# Editing a minibinder against a DUF2513 domain-containing protein

The binder covers a patch of the target, a DUF2513 domain-containing protein, where two short strands and their connecting turn lie beside a loop. The surface mixes hydrophobic side chains with asparagines and acidic residues.

Target sequence: MEFNKNVVRILLINIENKQLSDDFLNVLTAKNVHDNIQESLEYVEYYLHILSEGGFIDLIENGEIFINRLTYKGQSLLDNIRNQQVWDTVLAKTSKLNSVSLDVISITAENVVLELIDI

Starting 92-residue minibinder: GPEDQREVADILFQLNGMLLYAKRNGELTRRRKRLARRIKDLAFELARRARRPGDPRVAELRREIQRLFDELMAAAEEAKRERARTGGPVPD

On the binder's first helix, Val8, Ala9, Leu12 and Asn16 spread across target Ile60, Asn62, Phe66 and Val27. From the second helix, Phe44 rests on the strands and Arg48 pairs with target Asp58. All structures and binding changes here are computed, not measured, and reflect how a model judges each mutant's predicted interface.

## Leu15Met + Leu19Ile + Arg37Phe + Phe44Leu

Binder Phe44 lies against target Ile60, Phe66, Ile67 and Asn68. Leu15 grazes target Val27, while Leu19 and Arg37 make no lasting contact. Within the binder, these changes are predicted to decrease affinity sharply. The mutant cannot be placed reliably, perhaps because leucine covers less surface than the ring, though the edits are not separated.

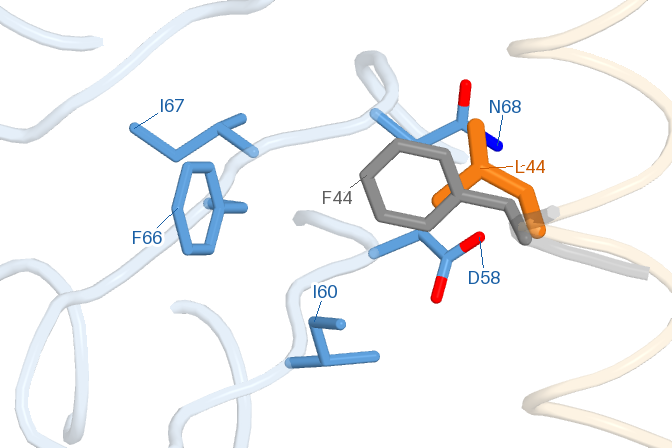
Phe44Leu laid onto the earlier pose, with the old side chain gray, the new one orange, and target Ile60, Phe66, Ile67 and Asn68 blue. Each close-up shows one of several predicted models, with close polar atoms joined by dashes; the text goes by what most predictions agree on, which may be fewer bonds.

## Leu15Ala + Arg51Ala

Binder Leu15 brushes target Val27, and Arg51 just reaches target Leu59 and Ile60. Adding both alanines should make binding weaker. The pose becomes uncertain, so these light contacts may matter more than they appear to.

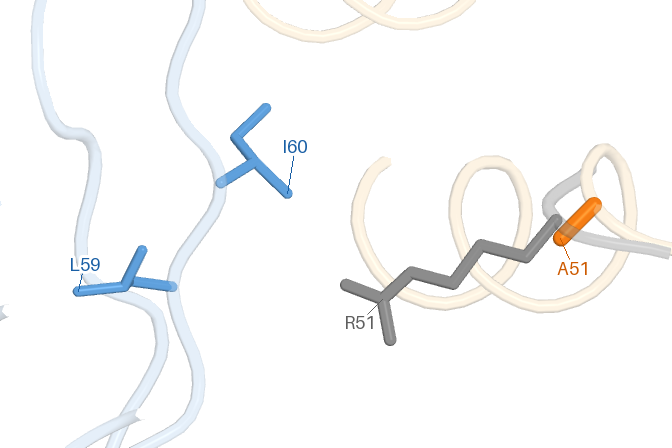
Arg51Ala laid onto the earlier pose, beside target Leu59 and Ile60.

## Ala9Ile + Phe13Leu

Binder Ala9 sits against target Asn62 and Phe66, and Phe13 skims target Glu64 and Phe66. If both edits are made, predicted binding is comparable. Ile9 keeps only Phe66, and Leu13 has no stable partner. Binder Lys40 and Asp41 pick up target Asn68, possibly offsetting losses along the first helix. The starting design stays.

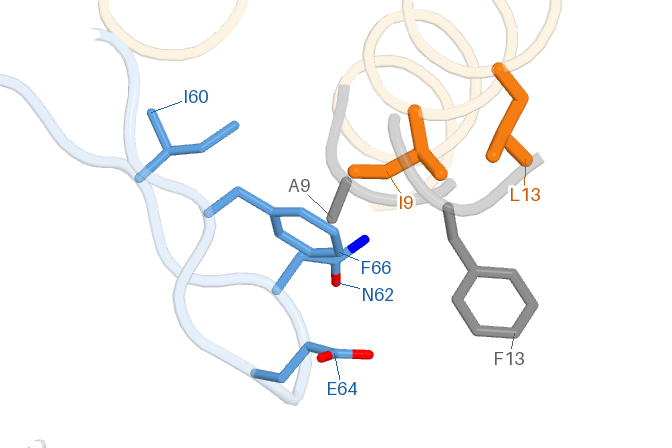
Ala9Ile + Phe13Leu near target Ile60, Asn62, Glu64 and Phe66.

## Leu20Phe + Arg32Met + Lys33Glu + Phe44Leu

Of these binder residues, only Phe44 is firmly engaged, on the strands, though Lys33 grazes target Asp22. Against the target, this form is predicted to perform far worse than the best design so far. No dependable pose emerges. Suspicion again falls on Phe44Leu, although it comes with other edits.

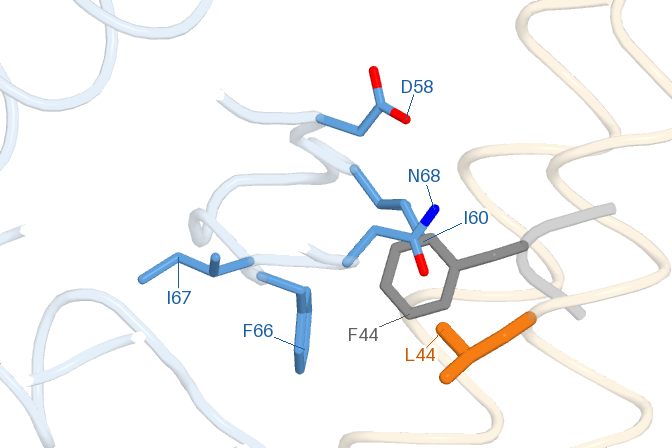
Phe44Leu among target Ile60, Phe66, Ile67 and Asn68.

## Leu28Tyr

Binder Leu28 occupies a loop and has no regular target partner. As far as predicted binding goes, Leu28Tyr is detrimental. Tyrosine finds no partner either, so the contacts do not explain the loss.

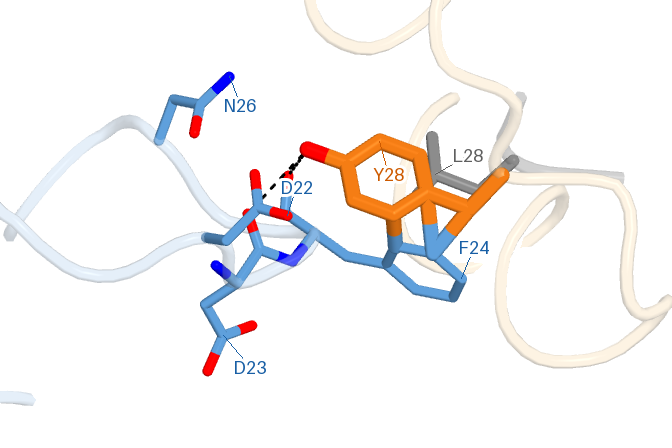
Leu28Tyr with target Asp22, Asp23, Phe24 and Asn26.

## Gln5Tyr + Lys40Trp

Binder Gln5 lightly touches target Ile60, and Lys40 leans on target Val27. These changes are expected to decrease affinity greatly. The binder has no convincing placement, perhaps because one or both aromatic groups crowd the interface.

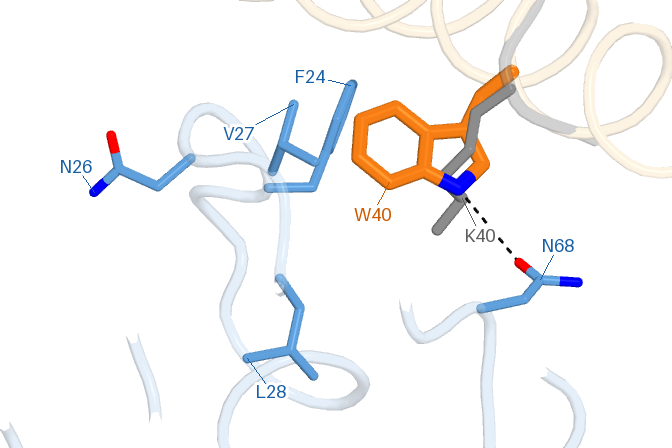
Lys40Trp near target Asn26, Val27 and Asn68.

## Phe13Arg

Binder Phe13, on the first helix, scarcely reaches target Glu64 and Phe66. Adding Phe13Arg should make binding much tighter. Arginine forms a salt bridge with Glu64, hydrogen-bonds to target Asn62, including its backbone, and lies against Phe66. Its charged tip probably satisfies the polar turn as a phenyl ring cannot. This mutant becomes the best design so far.

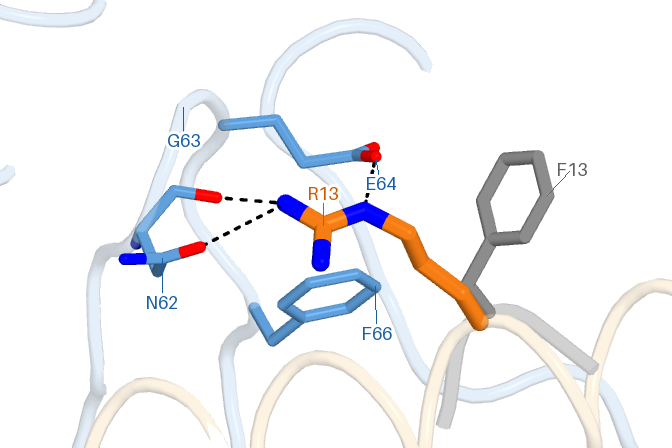
Phe13Arg with target Asn62, Gly63, Glu64 and Phe66.

## Leu12Trp

Binder Leu12 nestles among target Val27, Ile60 and Phe66. If Leu12Trp is made, binding is expected to be far poorer. No reliable pose remains, suggesting that this hydrophobic site accommodates leucine but has no room for an indole.

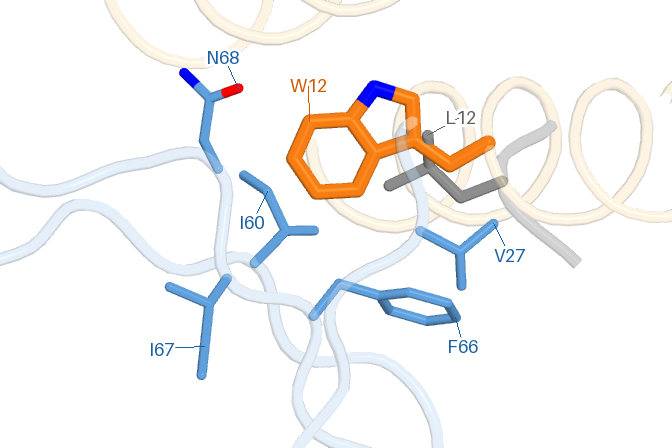
Leu12Trp beside target Val27, Ile60 and Phe66.

## Arg6Leu + Leu15Ile + Asn16Phe + Phe44Met

Binder Arg6 contacts target Asn62, and Leu15 grazes target Val27. Asn16 touches target Asn26 and Val27, hydrogen-bonding to the latter's backbone, while Phe44 spans Val27 and the strands. This form is predicted to perform far worse than the best design so far. Its placement is uncertain, and losing either the ring or the hydrogen bond could contribute.

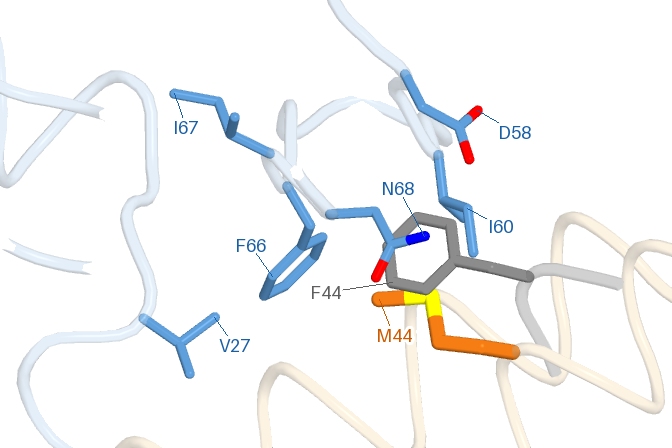
Phe44Met among target Val27, Ile60, Phe66, Ile67 and Asn68.

## Gln5Leu + Leu19Gln + Ala50Ile + Met73Asp

Binder Gln5 skims target Ile60 and Asn62, and Leu19 rests on target Leu25 and Asn26. Ala50 and Met73 make no sustained contact. For predicted binding, the combination is beneficial, and all four edits are carried forward.

Leu5 and Gln19 touch the target only lightly, and Ile50 and Asp73 remain unengaged. Elsewhere, binder Lys40 gains hydrogen bonds to target Asn68, and Phe44 reaches target Leu59. The second helix may be seated better, but no single edit can take the credit.

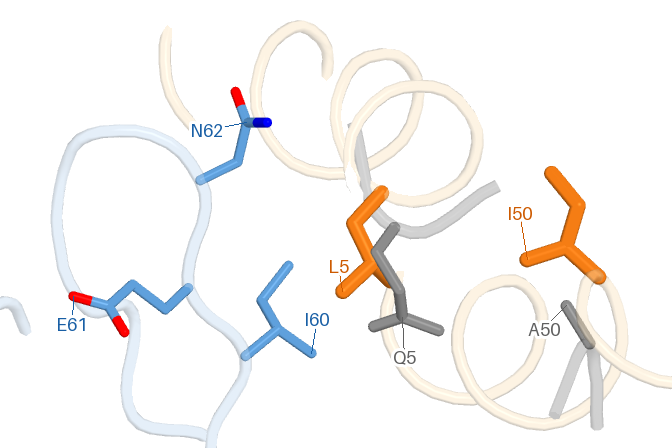
Gln5Leu + Ala50Ile with target Ile60, Glu61 and Asn62.

## Asn16Asp

Binder Asn16 contacts target Asn26 and Val27, with a hydrogen bond to the Val27 backbone. Asn16Asp leaves predicted affinity essentially unaltered and is not kept. Aspartate still touches Val27 but loses the bond, consistent with its lack of a side-chain donor. New packing of binder Gln19 and Leu20 against target Leu25 may compensate.

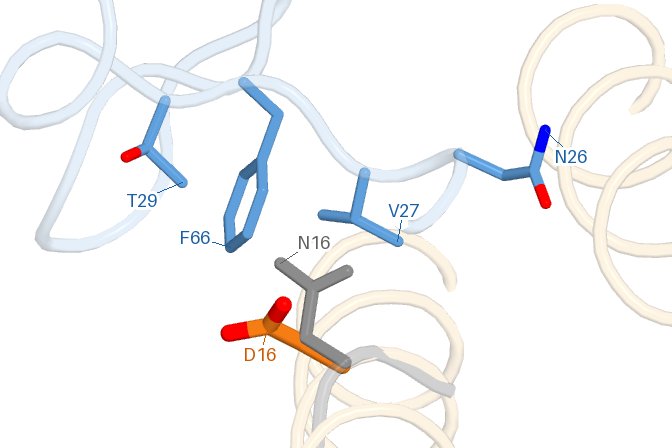
Asn16Asp beside target Asn26 and Val27.

## Leu5Gln + Arg13His + Asn16Gln + Lys33Arg

Binder Leu5 skims target Ile60 through Asn62, and Arg13 holds the turn. Asn16 bonds to target Val27, and Lys33 lies on target Leu25. Adding these edits should make binding much weaker.

His13 and Gln16 keep their packing on target Phe66 and Val27, respectively, but lose their polar bonds. Gln5 bonds to the backbone of target Glu61, and Arg33 meets target Asp22. These gains apparently cannot replace what is lost, most plausibly arginine's hold on the turn.

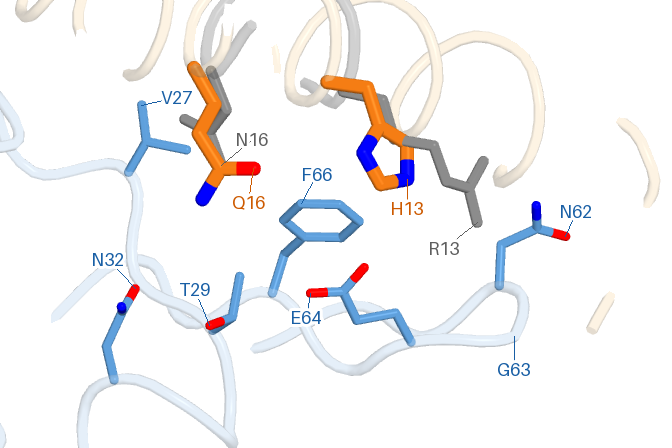
Arg13His + Asn16Gln with target Val27, Asn62, Glu64 and Phe66.

## Ala9Gly + Leu12Ile + Arg13Val + Asn16Gly

These binder residues form the middle of the first helix's contact face, covering target Val27, Ile60, Phe66 and the turn. If all four edits are made, predicted binding is far poorer. The binder shifts: Gly9 and Val13 disengage, while Ile12 and Gly16 merely brush target Leu25. Smaller side chains remove packing surface, and the glycines may also loosen the helix.

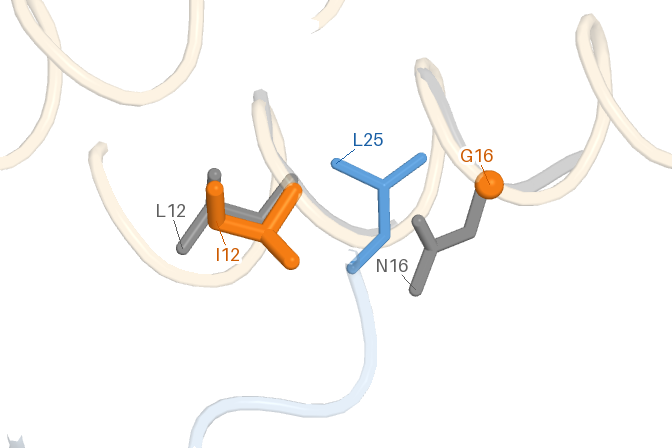
Leu12Ile + Asn16Gly near target Leu25, with the old binder laid onto the new pose.

## Arg13Gln + Asn16Asp

Binder Arg13 pairs with target Glu64 and bonds to the backbone of target Asn62, while Asn16 bonds to target Val27. This form is expected to perform far worse than the best design so far. Gln13 keeps only its packing on target Phe66, and Asp16 only that on Val27. Since Asn16Asp alone is about neutral, losing arginine's polar contacts is the likely cause.

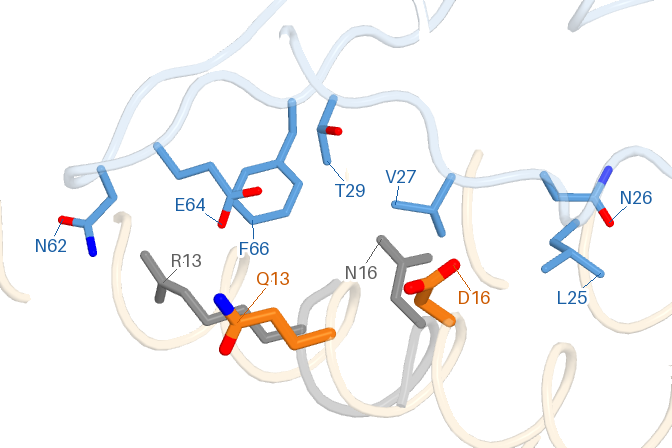
Arg13Gln + Asn16Asp with target Val27, Asn62, Glu64 and Phe66.

## Ala74Arg

Binder Ala74 sits on the third helix, clear of the interface. As far as modelled binding goes, Ala74Arg is neutral, and it is not kept. Arginine also finds no partner, presumably because the target is too distant.

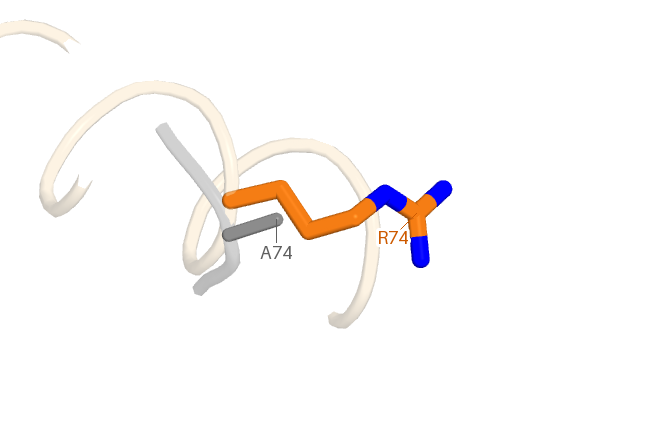
Ala74Arg, with no target residue close enough to draw.

## Asn16Glu + Glu27Ile

Binder Asn16 touches target Asn26 and bonds to target Val27, while the binder's own Glu27 sits unengaged in a loop. Together, the changes are predicted to increase affinity, and both are kept.

Glu16 lies on Val27 without the hydrogen bond, and Ile27 stays unengaged. Binder Leu15 settles on Val27 as Lys40 and Phe44 leave it, and Gln19 meets target Leu25 and hydrogen-bonds to Asn26. A better fit along this target loop may explain the gain, but neither edit is tested alone.

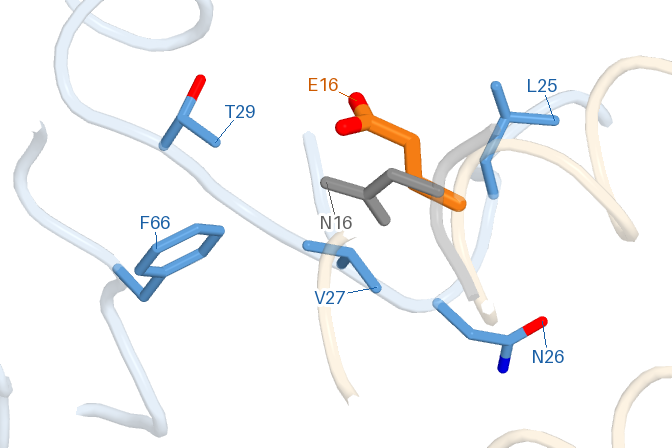
Asn16Glu beside target Leu25, Asn26 and Val27.

## The resulting design

The overall best carries Gln5Leu + Phe13Arg + Asn16Glu + Leu19Gln + Glu27Ile + Ala50Ile + Met73Asp. It is predicted to bind far better than the start, with a confidently modelled interface.

Final sequence: GPEDLREVADILRQLEGMQLYAKRNGILTRRRKRLARRIKDLAFELARRIRRPGDPRVAELRREIQRLFDELDAAAEEAKRERARTGGPVPD

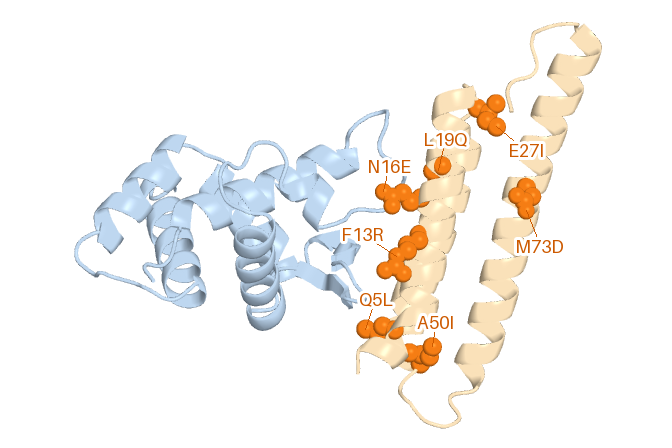
The whole final complex, with the target pale blue, the binder pale orange, and side chains that differ from the start as orange spheres.

## What this target wants from a binder

The predictions most clearly favor arginine at binder position 13, where it engages target Asn62, Glu64 and Phe66 together. Mutants with histidine, glutamine or valine there fare far worse, though each carries other edits.

Over target Val27, Ile60 and Phe66, they favor hydrophobic side chains of fitting size: binder Leu5, Val8, Ala9, Leu12, Leu15 and the aromatic Phe44. Around that center, the best design uses polar groups, with Gln19 meeting target Asn26, Lys23 pairing with target Asp23, and Lys40 bonding to target Asn68. Position 16 tolerates an acidic residue and need not keep its hydrogen bond.

The predictions argue against tryptophan at binder position 12 and tyrosine at 28. Less directly, since the evidence comes from combined edits, they also disfavor replacing Phe44, putting bulky aromatics at 5 and 40, and introducing glycines into the first helix.